Side Chains at the Interface of a Nanobody and an ABC Transporter Substrate-Binding Protein

The target is an ABC transporter substrate-binding protein from Acidithiobacillus, or possibly one domain of it: MREIARLTLGPDYTKLEPFQKQVFQELLTQYTAASFTRHFNNGKAAKRIAGVQSLSPTTAAVLTRLQTEGGKRHTLDYVLMRDPNHSWQIVNVVADGVSDLSLKRDKYAAEFAKGGFPRLVTKMRAEITHLAG

The starting binder is a nanobody of 123 residues: QVQLQESGGGLVQAGGSLRLSCTTSGLTKYLSDVSWFRQAPGEEREFVGAIRWSGSRTDYADSVKGRFTISRDNAKNTFYLQMNSLKTEDTAVYYCAALLFGNPDDREEYQYWGQGTQVTVSS

Predicted structure:
Amino acid sequence: MREIARLTLGPDYTKLEPFQKQVFQELLTQYTAASFTRHFNNGKAAKRIAGVQSLSPTTAAVLTRLQTEGGKRHTLDYVLMRDPNHSWQIVNVVADGVSDLSLKRDKYAAEFAKGGFPRLVTKMRAEITHLAG
Amino acid sequence: QVQLQESGGGLVQAGGSLRLSCTTSGLTKYLSDVSWFRQAPGEEREFVGAIRWSGSRTDYADSVKGRFTISRDNAKNTFYLQMNSLKTEDTAVYYCAALLFGNPDDREEYQYWGQGTQVTVSS
């Protein structure tokens, strides 16, 4: 979660105090969980691996396809990075061609530019509340 | 898996303008940013500016803000660096770079680099 939080907020992450980083990481976790629950049918979708693409010597995309009970088909490409110890970490998801990391980075950078960390927190909490219901 | 090719470098007088191009090809759908860096002789490669792959945002180093503009031609996967009000300290090899993830201003996070194009600003 720390690496995904750093990647999601980009340069603004370095402007945060340690407590603010912890709050952001917690909010990002809550947002991700709420978004997943709202947009996917709690494990009722059929999912398969369609392939793997090498992006660099340390980075790969795992292409997955899923079909919901309603017959809708979706693509989820997971971007993975291999660290020096040969462990793989997910660093992005490209859902139906849309980069989750890129969307969050743009949205959060805009809110941070408008009113810093307090504005970002307010926006994230509002979004979490909306996704929950 | 991503290829980058710069063009448009050359000699220009101080106060003049120059536009660099960067053409991208390959597996570009996973890119987050395309950026420009520059390297003067004896110096480390330094950040000039970045644009989101989508074109939605640009960021610039303080030394070039207001003088340089990055744009994208969506139809051609081509990115431009428009350089105005050039100064002799802008003399450098300019590199286009593409980022999968990471901080756009950190050269160590970039996975793909062009070969560079020379810009020389004379007084």
């Amino acid at each position: 979660m720390r690496e995904i939080a750093r990647l999601t907020l980009g340069p603004d992450y370095t402007k945060l105090e340690p407590f603010q980083k912890q709050v952001f990481q917690e909010l990002l976790t809550q947002y991700t969980a709420a978004s997943f629950t709202r947009h996917f049918n709690n494990g009722k979708a059929a999912k398969r691996i369609a392939g793997v693409q090498s992006l660099s010597p340390t980075t790969a995309a795992v292409l997955t396809r899923l079909q919901t009970e309603g017959g809708k088909r979706h693509t989820l490409d997971y971007v993975l990075m291999r660290d020096p110890n040969h462990s793989w970490q997910i660093v992005n998801v490209v859902a139906d061609g849309v980069s989750d990391l890129s969307l969050k980075r743009d949205k959060y950078a805009a809110e941070f530019a408008k009113g810093g960390f307090p504005r970002l927190v307010t926006k994230m909490r509002a979004e979490i509340t909306h996704l929950a219901g | 898996q991503v290829q980058l090719q710069e063009s448009g470098g050359g000699l220009v007088q101080a106060g003049g303008s120059l536009r660099l191009s960067c053409t991208t090809s390959g597996l570009t759908k996973y890119l987050s940013d395309v950026s420009w860096f520059r390297q003067a002789p004896g110096e480390e490669r330094e950040f000039v500016g970045a644009i989101r792959w989508s074109g939605s945002r640009t960021d610039y180093a303080d030394s070039v803000k207001g003088r340089f503009t990055i744009s994208r031609d969506n139809a051609k996967n081509t990115f431009y660096l428009q350089m105005n009000s050039l100064k002799t300290e802008d003399t450098a090899v300019y590199y286009c770079a593409a980022l999968l993830f990471g901080n756009p201003d950190d050269r160590e996070e970039y996975q793909y680099w062009g070969q560079g194009t020379q810009v020389t600003v004379s007084s």

Residues are numbered sequentially along each chain, without an antibody numbering scheme. Every structure and outcome here comes from a computer prediction of the interface, and none from an experiment.

The site spans strands and helices of the target. The strands offer a largely hydrophobic surface, including Leu55, Thr59, Ala61, Val79, Met81, Val91 and Val94, along with polar Gln53 and Asp77. One helical stretch supplies Arg6 and Leu7, with Gly10 and Pro11 just beyond, and another supplies Leu101, Ser102, Arg105 and Asp106.

The starting binder covers the strands with Leu27 and Tyr30 from CDR1 and Leu100 and Phe101 from CDR3, while its Ser32, Asp33, Arg52 and Ser56 make polar contacts with the target's Arg105 and Asp106. Each round alters the working design, meaning the best so far, and is compared with it. All changes are to the binder.

Round 1 makes the change p.Arg57Ser in CDR2, and the variant finishes about level in the prediction. The arginine only grazes the target's Ala109 and Ala110, and the serine has no lasting contact. A long charged side chain at the rim apparently contributes little here. The working design keeps Arg57.

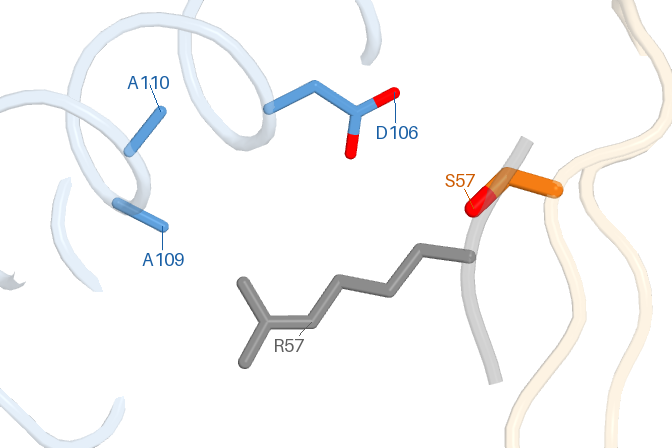
The p.Arg57Ser change near target Asp106, Ala109 and Ala110, with the old side chain gray, the new one orange and target residues blue. Only one of the repeated predictions is pictured each time, with dashes for its possible hydrogen bonds; the text goes by what most predictions agree on, which may be fewer bonds.

Round 2 tries p.Gly102Glu in CDR3 and gives a much poorer predicted binder. The glycine lies just within reach of the target's Leu7 and Arg105. An acid might seem a natural partner for that arginine, yet the variant has no reliable placement on the target. There may be no room for a side chain, or the loop may need a backbone shape that glycine adopts easily.

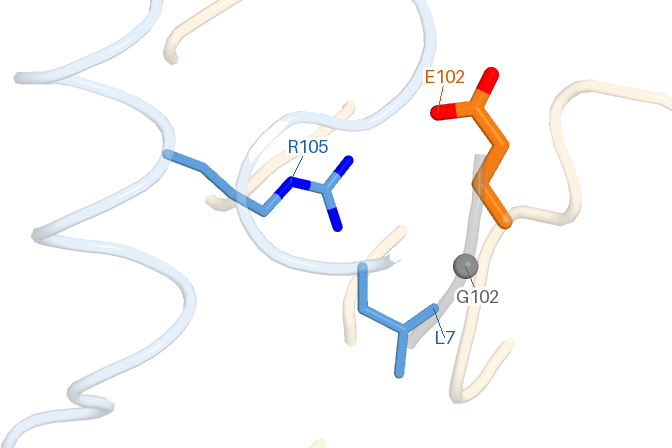
The p.Gly102Glu change with target Leu7 and Arg105.

Round 3 pairs p.Leu100Glu with p.Tyr112Pro, both in CDR3. The variant comes out far behind in the prediction, and its position on the target is uncertain. Leu100 normally rests against the target's Leu55 and Thr59, a poor setting for a charge. Tyr112 hydrogen-bonds to the backbone of that same Leu55, and proline has no donor to offer. Either loss could be responsible.

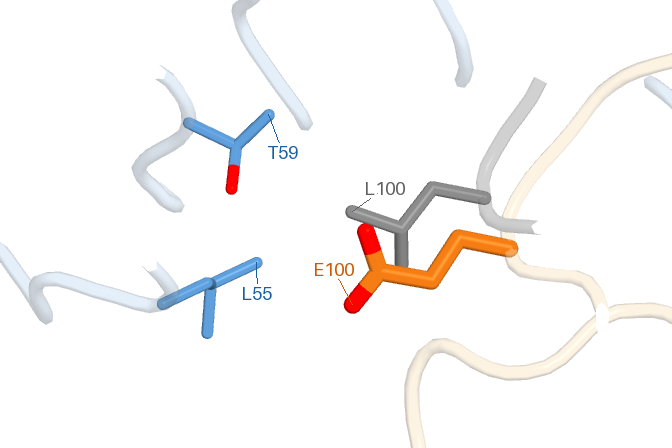
The p.Leu100Glu change with target Leu55 and Thr59.

With p.Gly102Tyr, round 4 yields a far poorer predicted binder. The glycine's light contact with the target's Leu7 and Arg105 gives way to a complex that cannot be modelled with confidence. An uncharged ring fares as badly as glutamate, which points toward space or backbone geometry as the constraint.

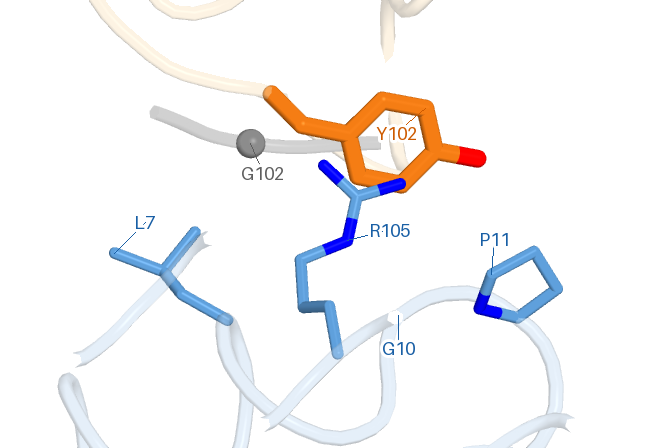
The p.Gly102Tyr change with target Leu7, Gly10, Pro11 and Arg105.

Round 5 combines p.Asp33Phe, p.Ser56His and p.Phe101Thr, and falls far behind in the prediction. No dependable arrangement emerges. In the working design, Asp33 forms a salt bridge with the target's Arg105, Ser56 hydrogen-bonds to Asp106, and Phe101 nestles among Leu7, Thr59, Met81 and Val91. Threonine is probably too small to fill that hydrophobic space, but the three effects cannot be separated.

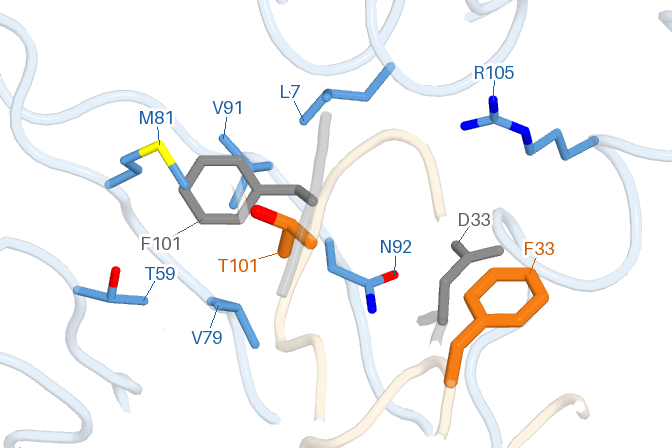
The p.Phe101Thr and p.Asp33Phe changes with target residues including Leu7, Met81, Val91 and Arg105.

Round 6 brings p.Ser32Leu, p.Arg57Ile and p.Pro104Ser, and the result is a better predicted binder. Position 32 trades a hydrogen bond to the target's Arg105 for packing against Leu101, Ser102 and Arg105. Ile57 settles against Asp106, where the arginine only skimmed the nearby alanines. Ser104 gives up the proline's contacts with Pro11 and Arg105. Added nonpolar contact along the helix plausibly outweighs that loss, though no single change can claim the gain. All three enter the working design.

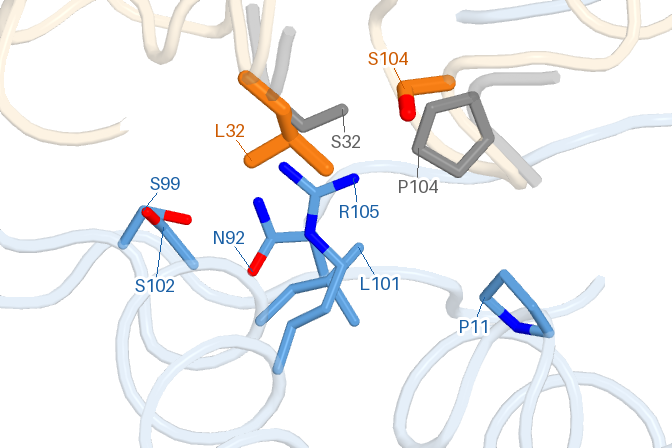
The p.Ser32Leu and p.Pro104Ser changes with target residues including Pro11, Leu101, Ser102 and Arg105.

In round 7, p.Leu32Asp and p.Arg52Trp together make a much poorer predicted binder, with no trustworthy binding geometry. Aspartate puts a charge where leucine lies against the target's Leu101. Tryptophan removes the like-charge approach of the binder's Arg52 to the target's Arg105, but also its salt bridge with Asp106. An apparent repulsion can be the price of a useful neighboring ion pair.

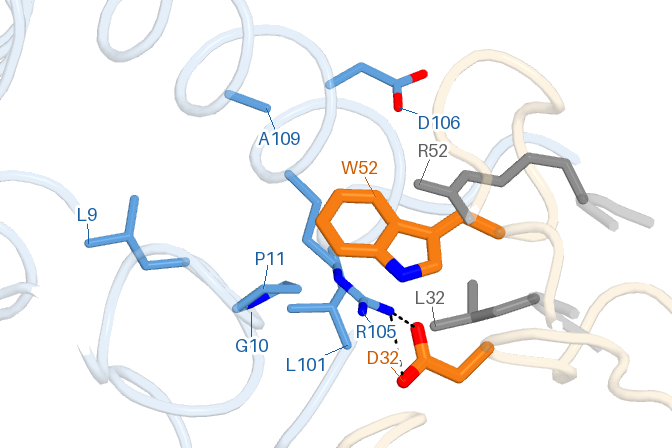
The p.Arg52Trp and p.Leu32Asp changes with target residues including Leu101, Arg105 and Asp106.

Round 8 introduces p.Tyr30Thr and p.Tyr112Leu. This variant comes out far behind in the prediction and cannot be placed with confidence. Tyr30 lies across the target's Leu55, Ala61, Val79 and Val94 and hydrogen-bonds to Asp77, a combination of breadth and reach that threonine lacks. Leucine at 112 could preserve the tyrosine's nonpolar contact with Leu55, but has no hydroxyl for hydrogen bonding. Both changes may contribute.

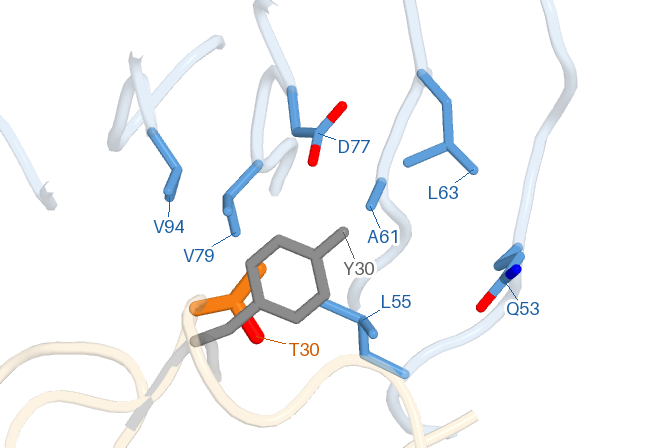
The p.Tyr30Thr change with target residues including Leu55, Ala61, Asp77, Val79 and Val94.

Round 9 tests p.Asp33Glu, p.Leu100Phe and p.Asn103Ile, which give a far poorer predicted binder. The working design sets Asp33 against the target's Arg105, Leu100 against Leu55 and Thr59, and Asn103 against Pro11, while the variant finds no convincing fit. The first two changes preserve charge and hydrophobicity, respectively, but add length or bulk, and the third introduces branching near the backbone. Shape may matter as much as chemical class, though it is unclear at which position.

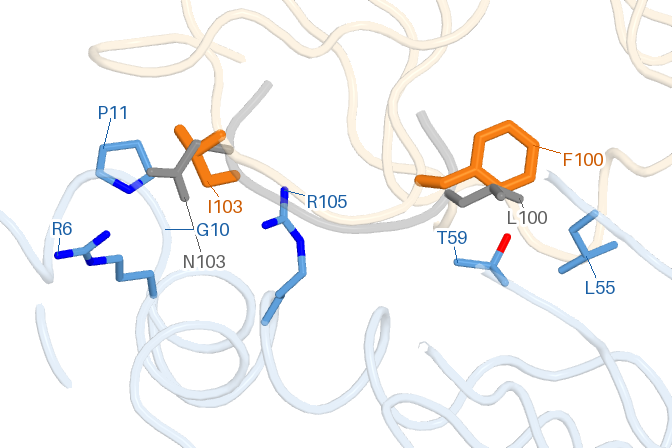
The p.Asn103Ile and p.Leu100Phe changes with target residues including Pro11, Leu55 and Thr59.

The changes in round 10 are p.Leu32Tyr and p.Asn103Arg, and the design drops far behind in the prediction. Tyr32 still meets the target's Ser102 and Arg105 but misses Leu101, and Arg103 loses the asparagine's contact with Pro11. The binder's Arg52 also stops packing against Asp106. Both side chains grow, yet contact is lost, which suggests that at least one fits its space badly.

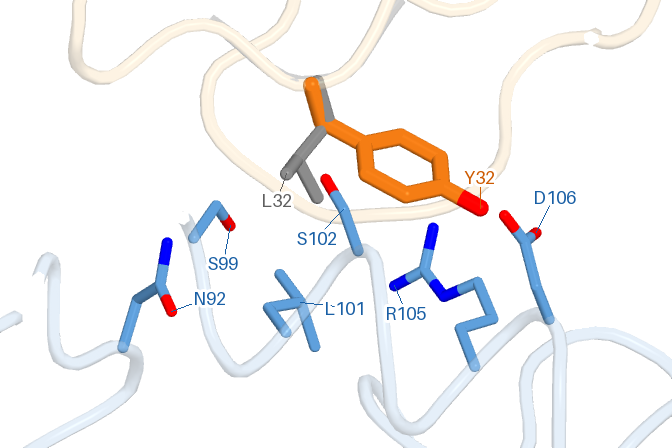
The p.Leu32Tyr change with target residues including Leu101, Ser102 and Arg105.

Round 11 makes two CDR1 changes, p.Leu27Tyr and p.Asp33Ile, producing a much poorer predicted binder. Tyr27 keeps the leucine's contact with the target's Gln53 and adds a hydrogen bond to it. Ile33, however, only brushes Arg105, where aspartate forms a salt bridge, and the binder's Arg52 loses its packing against Asp106. Leaving Arg105 without an acidic partner is a plausible cause, although the tyrosine cannot be ruled out.

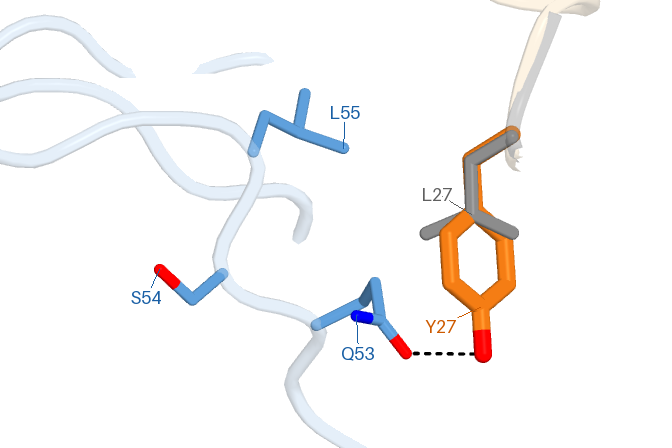
The p.Leu27Tyr change with target Gln53, Ser54 and Leu55.

Round 12 tries p.Arg107Lys in CDR3, and predicted binding is essentially unchanged. Neither side chain makes a persistent contact with the target, and the positive charge is preserved, so there is little for the interface to register. The working design retains Arg107.

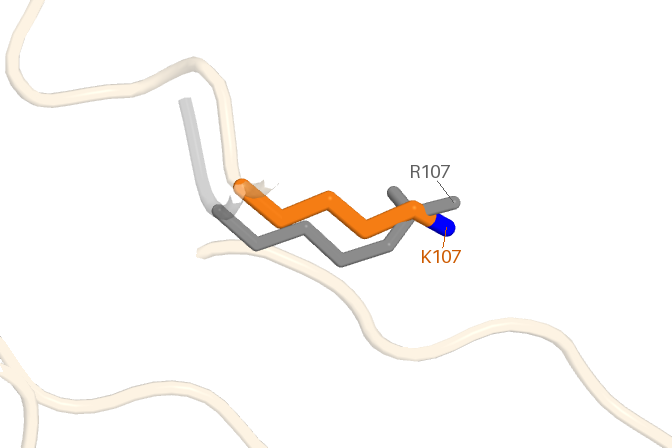
The p.Arg107Lys change, with no target residue close enough to be drawn.

In round 13 the change is p.Gly102Asp, and the variant comes out far behind in the prediction. In the current working design, the backbone of Gly102 hydrogen-bonds to the target's Arg105. With aspartate, the binder no longer settles into a clear position. Even a short side chain appears to disturb this close approach, consistent with the glutamate and tyrosine results.

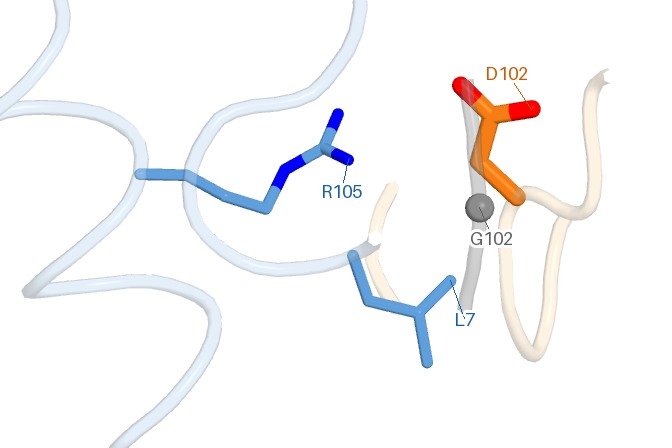
The p.Gly102Asp change with target Leu7 and Arg105.

Round 14 makes p.Ser104Glu in CDR3 and gives a better predicted binder. Serine has no regular partner, whereas glutamate reaches the target's Arg105 and forms a salt bridge. The interface adjusts around it: the binder's Asp33 loses its own bridge to Arg105, Leu32 loses contact with that arginine, and Leu27 gains contact with the target's Leu55. Arg105 thus exchanges one acidic partner for another, apparently better placed. Glu104 is carried forward.

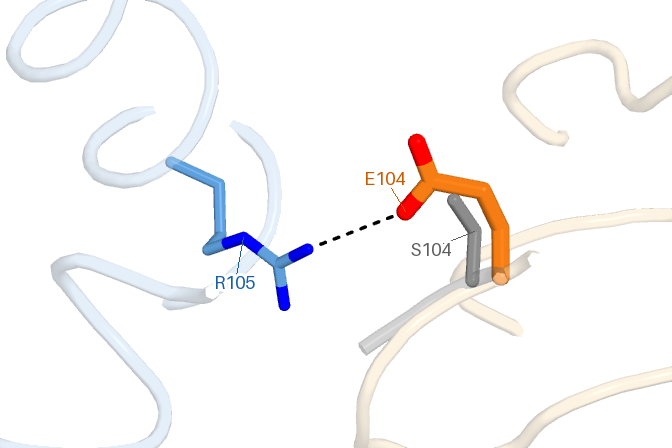
The p.Ser104Glu change with target Arg105.

Round 15 combines p.Gly102Asp with p.Tyr112Arg, and the outcome is a far poorer predicted binder whose placement is unresolved. At stake are the hydrogen bonds from the Gly102 backbone to the target's Arg105 and from Tyr112 to the backbone of the target's Leu55. Aspartate alone causes a large drop in round 13, so this result says little about arginine at 112.

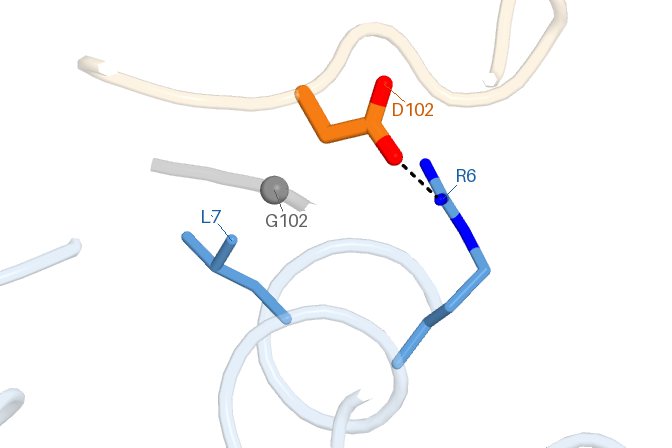
The p.Gly102Asp change with target Arg6 and Leu7.

Round 16 applies p.Tyr30Asp, p.Ser56Arg and p.Leu100Tyr. The variant lands far behind in the prediction, without a credible docked structure. Aspartate removes the ring that covers the target's strands and would bring a negative charge near Asp77. Arginine replaces the small serine bonded to Asp106, and tyrosine adds bulk against Leu55 and Thr59. The change at 30 looks especially unsuitable chemically, but it is not tested alone.

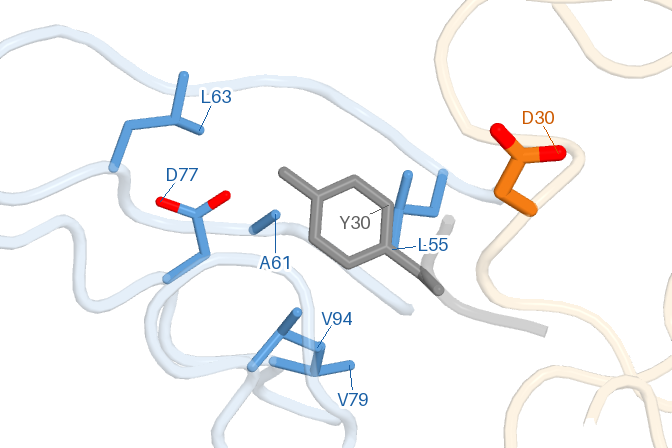
The p.Tyr30Asp change, with the variant laid onto the earlier design's pose, beside target residues including Leu55, Asp77, Val79 and Val94.

Round 17 joins p.Ser56Gly to p.Arg107Lys and comes out ahead in the prediction. Glycine gives up the serine's hydrogen bond to the target's Asp106, and position 107 remains out of contact. Since the lysine makes little difference alone in round 12, on an earlier design, the glycine is the likelier source of the gain. The contacts do not explain it, though extra backbone freedom in CDR2 is one possibility. Both changes pass into the working design.

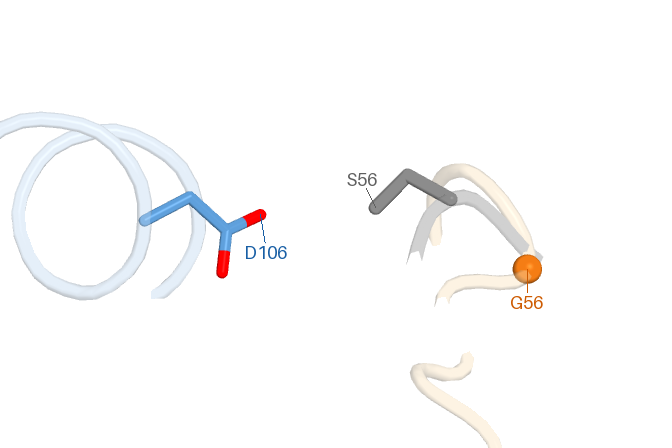
The p.Ser56Gly change with target Asp106.

Round 18 tests p.Leu27Ile and p.Asn103Ser, giving a much poorer predicted binder. Isoleucine keeps the leucine's contact with the target's Gln53 but loses Leu55. Serine leaves Pro11 and makes only glancing contact with Arg6 and Gly10. The binder's Asp33 regains its salt bridge with Arg105, yet this does not compensate. Small losses of fit on two loops may add up, or one may dominate.

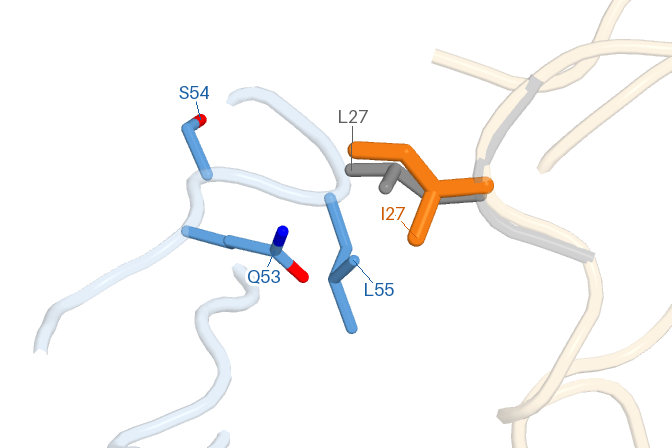
The p.Leu27Ile change with target Gln53, Ser54 and Leu55.

The best design overall is the one from round 17. It carries p.Ser32Leu, p.Ser56Gly, p.Arg57Ile, p.Pro104Glu and p.Arg107Lys relative to the start, and is a far better predicted binder, with a confidently modelled interface.

Its sequence is: QVQLQESGGGLVQAGGSLRLSCTTSGLTKYLLDVSWFRQAPGEEREFVGAIRWSGGITDYADSVKGRFTISRDNAKNTFYLQMNSLKTEDTAVYYCAALLFGNEDDKEEYQYWGQGTQVTVSS

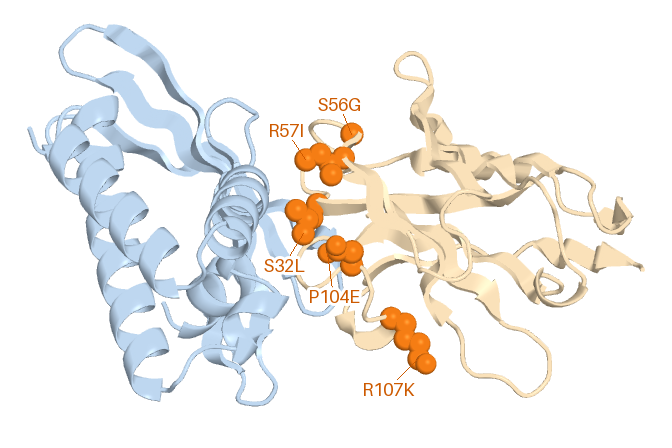
The whole final complex, with the target pale blue, the binder pale orange and side chains that differ from the start as orange spheres.

On the target's strands, the predictions favor well-fitted hydrophobic side chains. Binder Tyr30 covers the patch around Ala61, Val79 and Val94 while hydrogen-bonding to Gln53 and Asp77. Leu27 and Leu100 meet the target's Leu55, Tyr112 bonds to its backbone, and Phe101 lies against Leu7, Met81 and Val91. These binder residues are altered only in combinations, so their individual importance is inferred.

Along the helices, the predictions favor leucine at binder position 32 against the target's Leu101 and Ser102, isoleucine at 57 against Asp106, and asparagine at 103 against Pro11. They also favor an acid that can reach Arg105, with glutamate at 104 the preferred arrangement found. Other ion pairs join binder Lys29 to target Asp77, binder Arg52 to target Asp106, and binder Glu109 to target Arg6. Position 56 does well as glycine, and 107 accepts lysine or arginine.

The clearest thing to avoid is a side chain at 102, where every replacement for glycine comes out far behind in the prediction. The predictions also discourage charges on the hydrophobic patch, shrinking Tyr30 or Phe101, and enlarging Leu32 or Leu100, although those lessons rest on combined changes.